# A Minibinder on YtxJ: Design Review of the Interface

## The starting design and how it sits

The target is YtxJ, a bacterial protein of the bacillithiol redox system. The binder is an 81-residue minibinder built from three helices. Every structure here is a computer model, and every binding outcome is a prediction made by scoring such models; nothing was measured.

Target sequence: MFWSKQKKSDFNWNYLKSIDDFNSAVEASFSADILLFKHSTRCSISTLAKSRIENSWKTSLSIKPYLIDVLNFREISNEIAHRFDVVHESPQVLVISSNKCLGYLSHSAIEMDEIEVIING

Starting binder sequence: QLEQRIAELRAKLNSPGGLSEAERREYRRLRRKAAEENMKEYMQEYARRERQAGGSKKSKKKIKAAARTMRQILAALYAYD

Predicted structure:
């Protein structure tokens, strides 16, 4: 029980709360791929998607997870859509490598096996 | 073209047999070169956006900090070649 809880606590979202945070995340994509997760905190489909990612996260993946609360940070959500030319949806994940979007998934399509397909090309 | 060759090597990497050692070295080299090109694009666009926002002293500091970060990342990419 205690051992299991410690393993779960090792996964942490990096929350984007400003355009500066988003720019820093994109800069990090030159060192390792990043996952941008557009999350709506009041949407059950989005909460389910979030849980799927958290519960299925593989520590062997060299990809850094970022979360955007689209209800409170609409400016960041809009900037993601503009910069990568991906129509905004929520929930939505985007995989970014060196400032390029490799792919995205929306709504019920969000799950780790599909994210891994995008990462591996 | 650079992007086309990278895509060919990635497809082969994901197939049975994978890449030879020479092909893996080529793949890493080409990905580094593509990252360098994407960095230039990122910094040009970053500078454009900051100038459109007014080009303040704060904006100039942000551009310099981002450029420093990009130089550090680029140096690390060359260190593993």
């Amino acid at each position: 029980m205690f051992w299991s809880k410690q393993k779960k606590s090792d996964f942490n979202w990096n929350y984007l709360k400003s355009i500066d945070d988003f720019n820093s995340a994109v800069e990090a994509s030159f060192s390792a791929d990043i996952l941008l997760f557009k999350h709506s905190t009041r949407c059950s489909i989005s909460t389910l998607a979030k849980s799927r990612i958290e519960n299925s996260w593989k520590t062997s993946l060299s990809i850094k997870p970022y979360l955007i609360d689209v209800l409170n940070f609409r400016e960041i959500s809009n900037e993601i859509a503009h910069r990568f030319d991906v129509v905004h949806e929520s929930p939505q994940v985007l995989v970014i490598s060196s400032n390029k979007c490799l792919g995205y998934l929306s709504h019920s399509a969000i799950e780790m096996d599909e994210i891994e397909v995008i990462i591996n090309g | 073209q650079l992007e086309q060759r990278i895509a060919e090597l990635r497809a082969k990497l994901n197939s049975p047999g994978g890449l030879s050692e020479a092909e893996r070295r080529e793949y890493r080299r080409l990905r580094r070169k593509a990252a360098e090109e994407n960095m230039k694009e990122y910094m040009q666009e970053y500078a454009r956006r900051e100038r459109q926002a007014g080009g303040s002293k704060k904006s100039k500091k942000k551009i310099k900090a981002a450029a420093r970060t990009m130089r550090q990342i680029l140096a690390a990419l060359y260190a593993y070649d």

Helix 2 of the binder carried most of the starting interface. Its Y42 lay against the target's V26, E27, F30 and N99, and hydrogen-bonded to E27 and to the backbone of N23. Nearby, N38 reached the backbone of S98, M39 rested on F30, and E41 paired with K100. From helix 3, M70 and I73 covered F30 while K62 paired with D20. From helix 1, N14 bonded to the backbone of N120. One awkward spot stood out: the binder's R49 sat close to the target's R83, positive against positive.

## Helix 3 beside E27, and the core of helix 2

**Trial 1**

A34L, Q52R and T69R together appear beneficial to binding in the prediction, and the triple became the running best. At 69, on helix 3, threonine had only grazed the target's E27, whereas arginine formed a salt bridge with it, as opposite charges would allow. L34 and R52 made no steady contact. The binder's R10 and R31 also picked up salt bridges with D33, so the gain can't be assigned to one substitution.

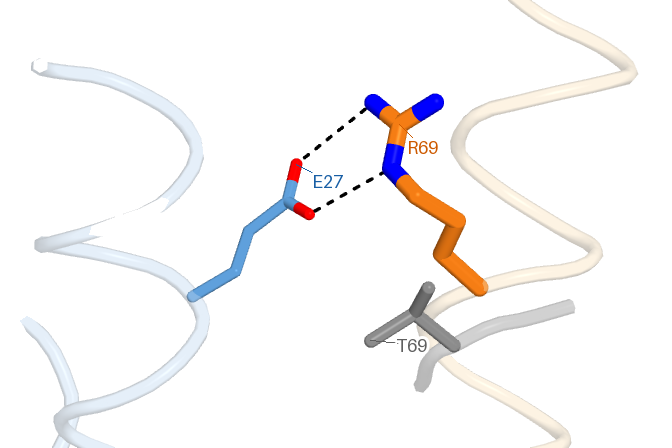
T69R on the binder, with the old side chain in gray, the new one in orange and the target's E27 in blue. Throughout, dashed lines are the polar contacts of just the one model drawn; the description keeps to bonds found in a majority of the models.

**Trial 2**

What R31E and R49E do together to predicted binding is weaken it, by a wide margin, so the running best stayed. R31 had paired with the target's D33, and R49 had lain against R83. The variant's model was too uncertain to read its contacts. A glutamate at 31 would probably repel D33, but the pair leaves each share unknown.

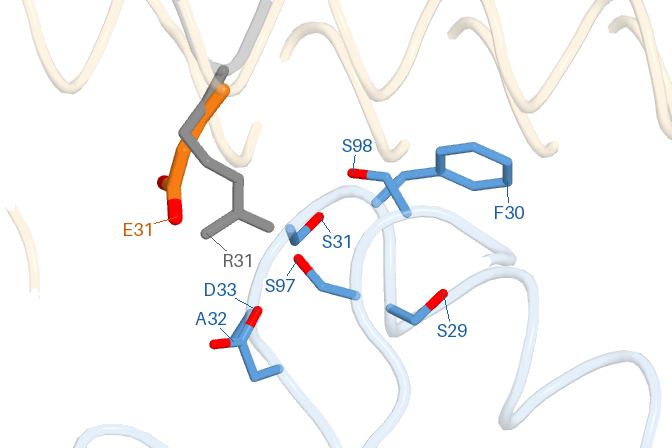
R31E laid onto the earlier design's pose, near the target's S29, F30, S31, A32, D33, S97 and S98.

**Trial 3**

Re: Y42M on this binder, the prediction is that it binds the target far more loosely, and it was not kept. Y42 sits mid-helix 2, against V26, E27, F30 and N99, with a hydrogen bond to E27. Methionine is greasy enough to pack but has neither the aromatic ring nor the hydroxyl, which probably explains the loss. No dependable contacts could be read for M42.

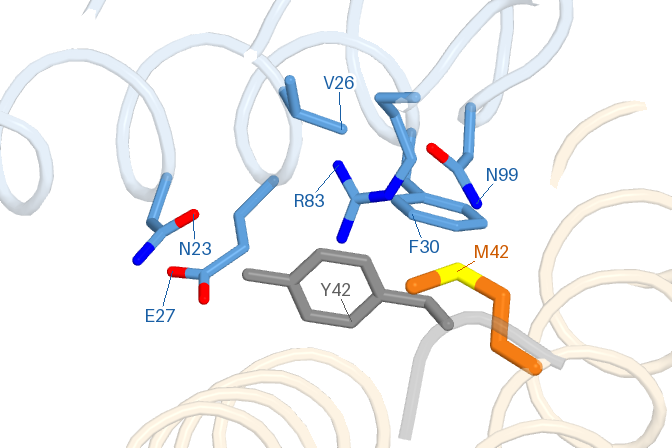
Y42M on the binder, beside the target's N23, V26, E27, F30, R83 and N99.

## Helix 2 between D33 and R83

**Trial 4**

I'd call R31K with E45Q a predicted winner for binding the target, and the pair became the running best. K31 lost the salt bridge with D33 and touched nothing steadily. Q45, where glutamate had made no steady contact, now lay against R83 and hydrogen-bonded to N99. Y46 also came to rest on N23, while R10 let go of D33 and I119. The contacts don't show which change mattered.

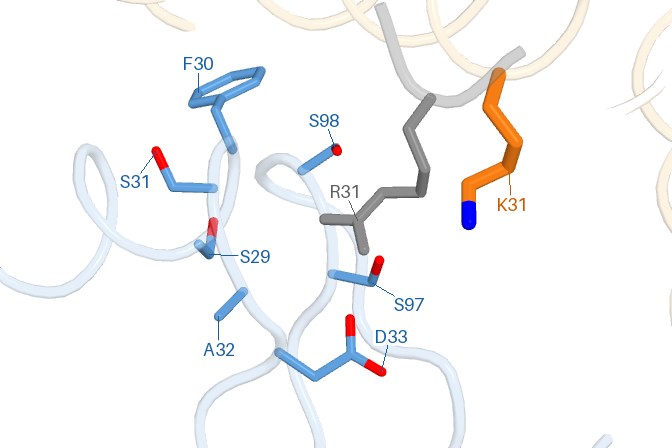
R31K on the binder, near the target's S29, F30, S31, A32, D33, S97 and S98.

**Trial 5**

The trio A35Q, M39L and R69F is likely, relative to the running best, strongly detrimental to binding the target, and it was dropped. Q35 gained a hydrogen bond to the backbone of F30, and L39 still rested on F30. F69 lay against E27 and F30 but gave up arginine's salt bridge with E27. That lost charge pairing is a plausible cost, though three substitutions arrived together.

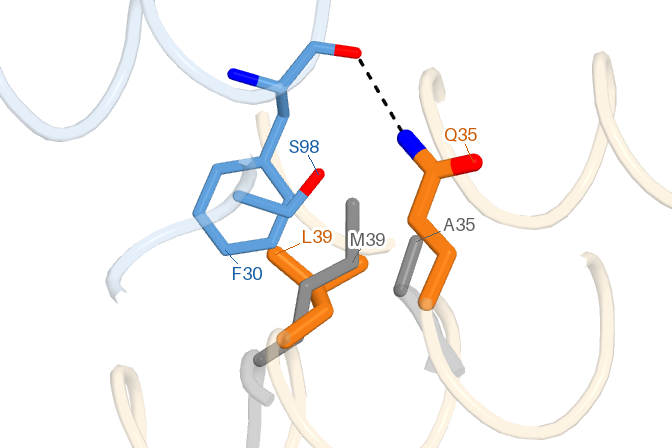
A35Q and M39L on the binder, beside the target's F30 and S98.

**Trial 6**

Y42A appears severely detrimental to binding in the prediction, and the running best stood. The tyrosine was by now also hydrogen-bonded to the backbone of N23, besides its packing and its bond to E27. Alanine is too small to fill that space and has no polar group to offer, the likely reason for the drop. The variant's own contacts could not be modelled reliably.

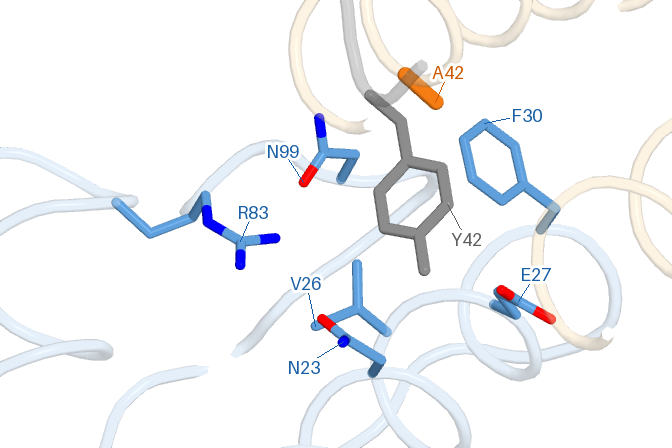
Y42A laid onto the earlier design's pose, near the target's N23, V26, E27, F30, R83 and N99.

**Trial 7**

What R10M with A35Q does to predicted binding is leave it about as it was, so neither was carried forward. R10, on helix 1, had been only at the margin of L102, N120 and G121, and M10 made no steady contact. Q35 hydrogen-bonded to S98 and to the backbone of F30. Against that, N38 lost its bond to the backbone of S98, and N14 its bond to that of N120. Gains and losses may have offset each other.

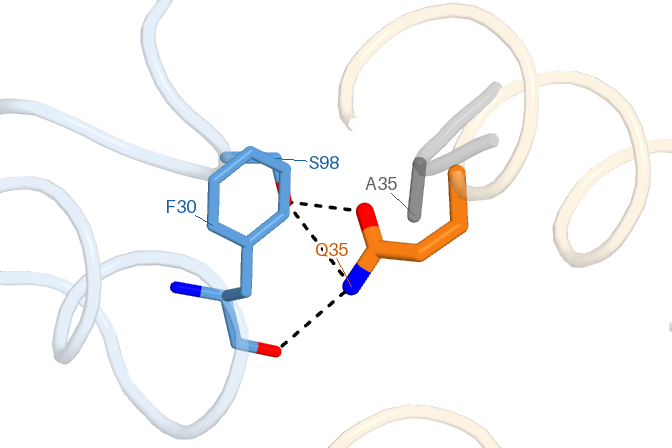
A35Q on the binder, beside the target's F30 and S98.

**Trial 8**

Re: N38L with Q45K on this binder, the pair is predicted to bind the target much more loosely, and it was not adopted. N38 had bonded to the backbone of S98 and lain against F30 and K100; leucine cannot make that hydrogen bond. K45 would bring a second positive charge near R83. Either could hurt, but the model was too unsure to separate them.

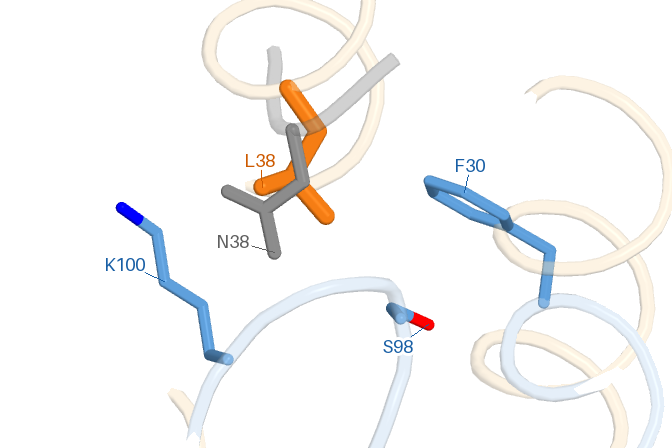
N38L laid onto the earlier design's pose, near the target's F30, S98 and K100.

## The acidic patch at E75 and E79, and back to D33

**Trial 9**

I'd call R49T, R69L and M70Q together a heavy predicted loser for binding the target; the running best held. R49 had been paired with E75 and E79 and resting on I19, while T49 only brushed that area. L69 touched E27 without a charge to pair, and Q70 lost M70's packing on E27 and F30. Losing two positive charges beside acidic residues probably contributed, but no single share can be assigned.

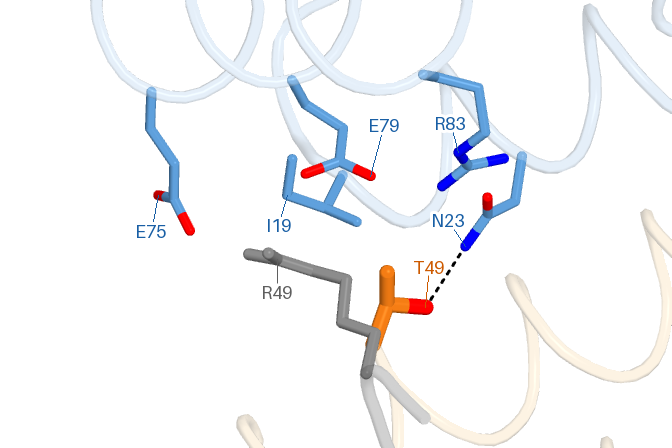
R49T on the binder, near the target's I19, N23, E75, E79 and R83.

**Trial 10**

K31R with L77M is likely, relative to the running best, beneficial for binding the target, and the pair became the new running best. R31 regained its salt bridge with D33 and added hydrogen bonds to S98 and to the backbones of S29 and F30, where lysine had held nothing steady. R10 also returned to D33, S97 and I119. M77 stayed at the fringe of F30 and S31. Arginine's broader polar head is the likelier source of the gain, though the two weren't separated.

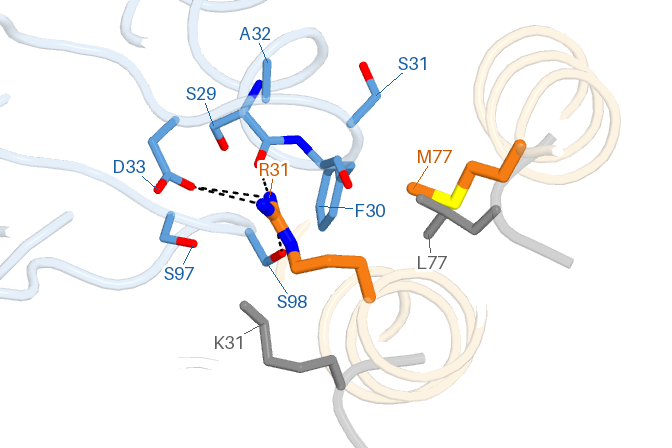
K31R and L77M on the binder, near the target's S29, F30, S31, A32, D33, S97 and S98.

**Trial 11**

Q45H, K62E and R69K together appear strongly detrimental to binding in the prediction, and were left out. H45 kept hold of R83 but lost N99, and K69 still paired with E27. K62 had been just within reach of D20; E62 lost even that, and its negative charge may be unwelcome there. R49 also lost E75 and I19, so the cause remains mixed.

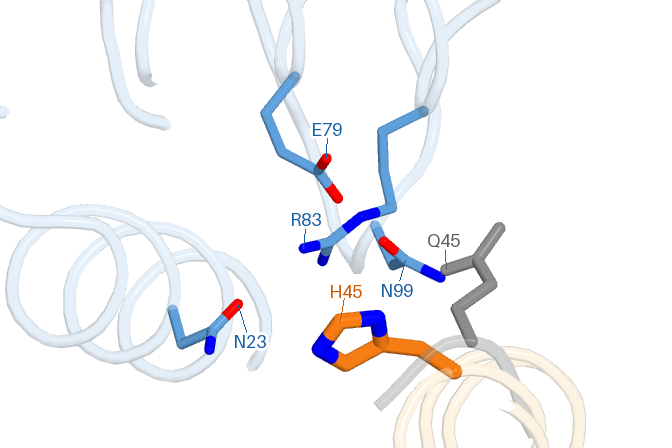
Q45H on the binder, beside the target's N23, E79, R83 and N99.

**Trial 12**

What Q45E does to predicted binding is leave it about as it was, so the running best kept Q45. Glutamate lost glutamine's contacts with R83 and N99. Elsewhere, R31 gained a hydrogen bond to S97, while R49 swung from E75 toward R83. With only one substitution made, the result suggests that Q45's own contacts add little.

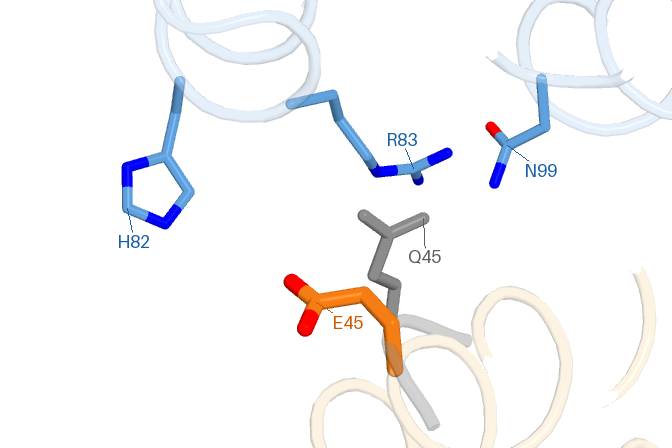
Q45E on the binder, beside the target's H82, R83 and N99.

## Y46 over N23, and the ends of helix 2

**Trial 13**

Re: Q1N, K33Q and Y46V on this binder, the trio is predicted to bind the target more loosely, and it was not kept. Positions 1 and 33 had no steady target contact before or after. Y46 had rested on N23, and the smaller V46 did not reach it. That makes the lost tyrosine the natural suspect, but not a proven one.

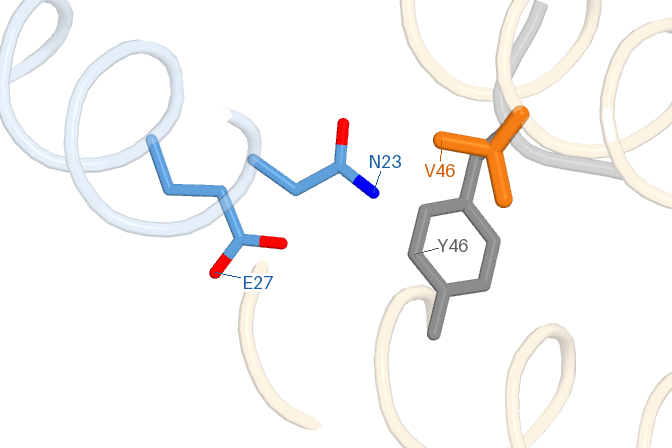
Y46V on the binder, beside the target's N23 and E27.

**Trial 14**

I'd call R31H with A66K a clear predicted loser for binding the target, by a large margin, and the running best stayed. K66 gained a salt bridge with E27, yet H31 held none of arginine's contacts with S29, F30, D33 and S98. R10 let go of D33, S97 and I119 as well. Histidine is shorter and often uncharged, which probably suits this site poorly.

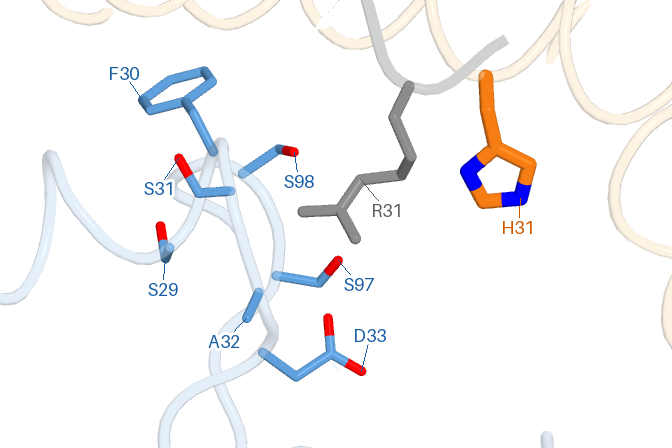
R31H on the binder, near the target's S29, F30, S31, A32, D33, S97 and S98.

**Trial 15**

P16H with Y46Q is likely, relative to the running best, highly detrimental to binding the target, and was set aside. P16, in the loop after helix 1, had only grazed S60, and H16 touched nothing steadily. Q46 barely met N23 and R83, and R31 lost two of its hydrogen bonds. Glutamine lacks tyrosine's aromatic surface, a possible reason, but the two changes came together.

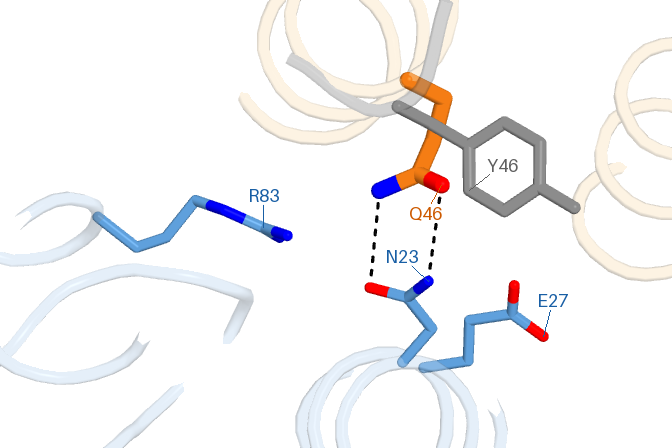
Y46Q on the binder, beside the target's N23, E27 and R83.

**Trial 16**

K40P appears beneficial to binding in the prediction, and it became the running best. Neither lysine nor proline at 40 made steady contact with the target. The one recorded difference was a new hydrogen bond from R31 to S97, which hardly explains the gain. Proline within a helix often disturbs it, so this result deserves caution.

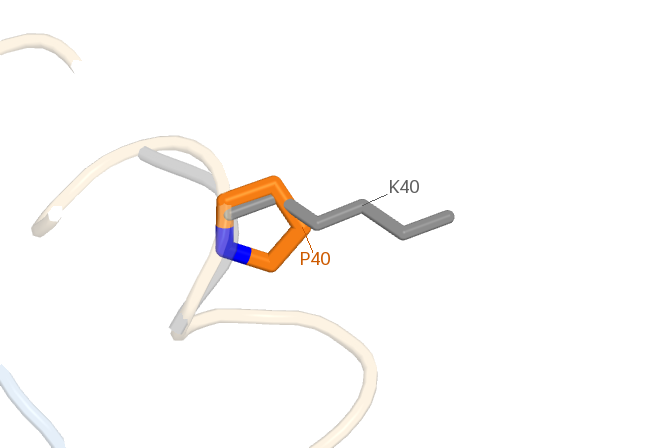
K40P on the binder, where no target residue lies close enough to be drawn.

**Trial 17**

What R31L, R49Y and M70I together do to predicted binding is weaken it greatly, so none was carried forward. R31 had held D33, S97, S98 and the backbone of S29; R49 had paired with E75; M70 had covered E27 and F30. Leucine and tyrosine cannot replace those positive charges, a likely part of the loss. The variant's contacts were too uncertain to say more.

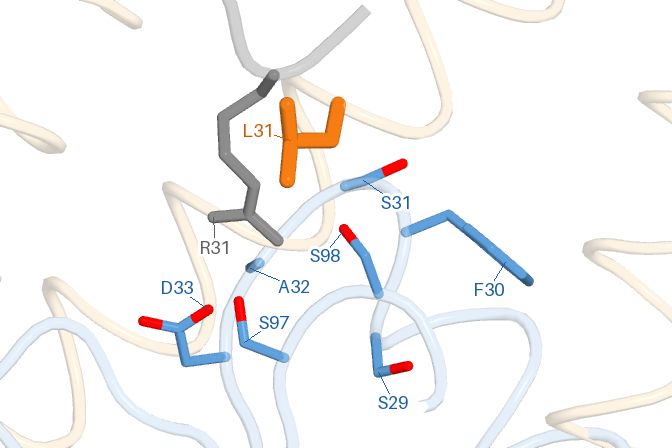
R31L laid onto the earlier design's pose, near the target's S29, F30, S31, A32, D33, S97 and S98.

**Trial 18**

Re: Q45E with S56G on this binder, the pair is predicted to bind the target about like the running best, and it was not adopted. E45 still lay against R83 but lost the hydrogen bond to N99. Position 56 had no steady contact either way. The bond to N99 again seems to be worth little.

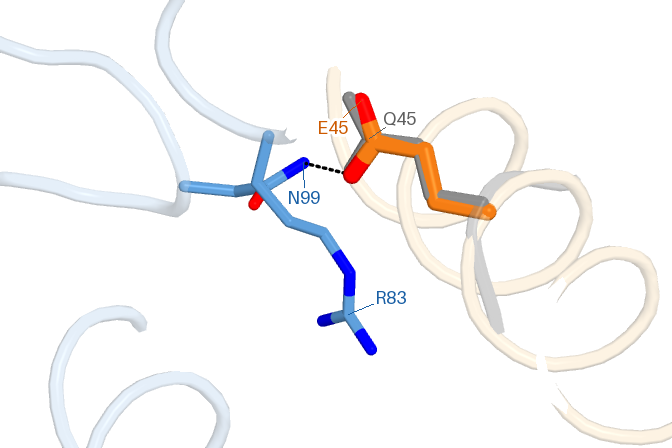
Q45E on the binder, beside the target's R83 and N99.

## The complete interface

The overall best was the design from trial 16, predicted to be far better than the start. It differs by A34L, K40P, E45Q, Q52R, T69R and L77M, with R31 back to its original arginine.

Final binder sequence: QLEQRIAELRAKLNSPGGLSEAERREYRRLRRKLAEENMPEYMQQYARRERRAGGSKKSKKKIKAAARRMRQILAAMYAYD

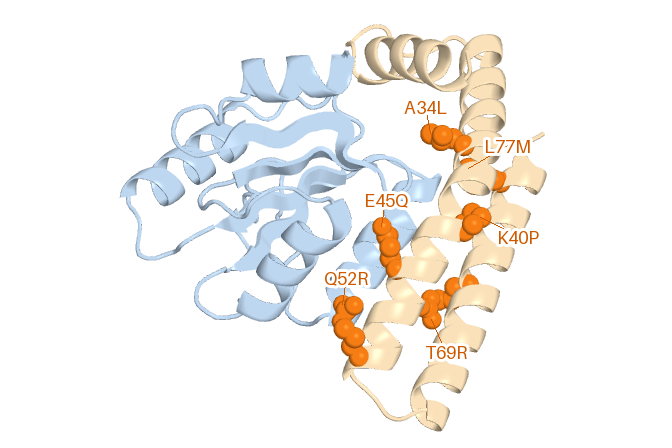
The whole final complex, with the target in pale blue, the binder in pale orange and the side chains that differ from the start as orange spheres.

## What this target wants from a binder

The predictions favor a helix laid along F30, with polar and charged side chains around it. Position 42 is the firmest lesson: it wants tyrosine, since methionine and alanine each failed badly there alone. Position 31 favors arginine, facing D33 and the backbone of S29. Lysine was tolerated once alongside E45Q, whereas glutamate, histidine and leucine appeared only in combinations that fared far worse.

Arginine also looks best at 49, toward E75, and at 69, toward E27, though replacements there were never tested alone. The same doubt covers N38 at the backbone of S98, M70 over F30, and Y46 against N23; keeping all three is the safer choice. Position 45 accepts glutamine or glutamate, while lysine and histidine there came only in losing sets.

What to avoid is removing positive charge near D33, E27 and E75, or trimming the aromatic residue at 42. A new contact is not a gain in itself: K66 found E27 and Q35 found F30, yet neither came with a predicted improvement. P40 helped for reasons the contacts don't show, so it should be tested again before it is treated as a rule.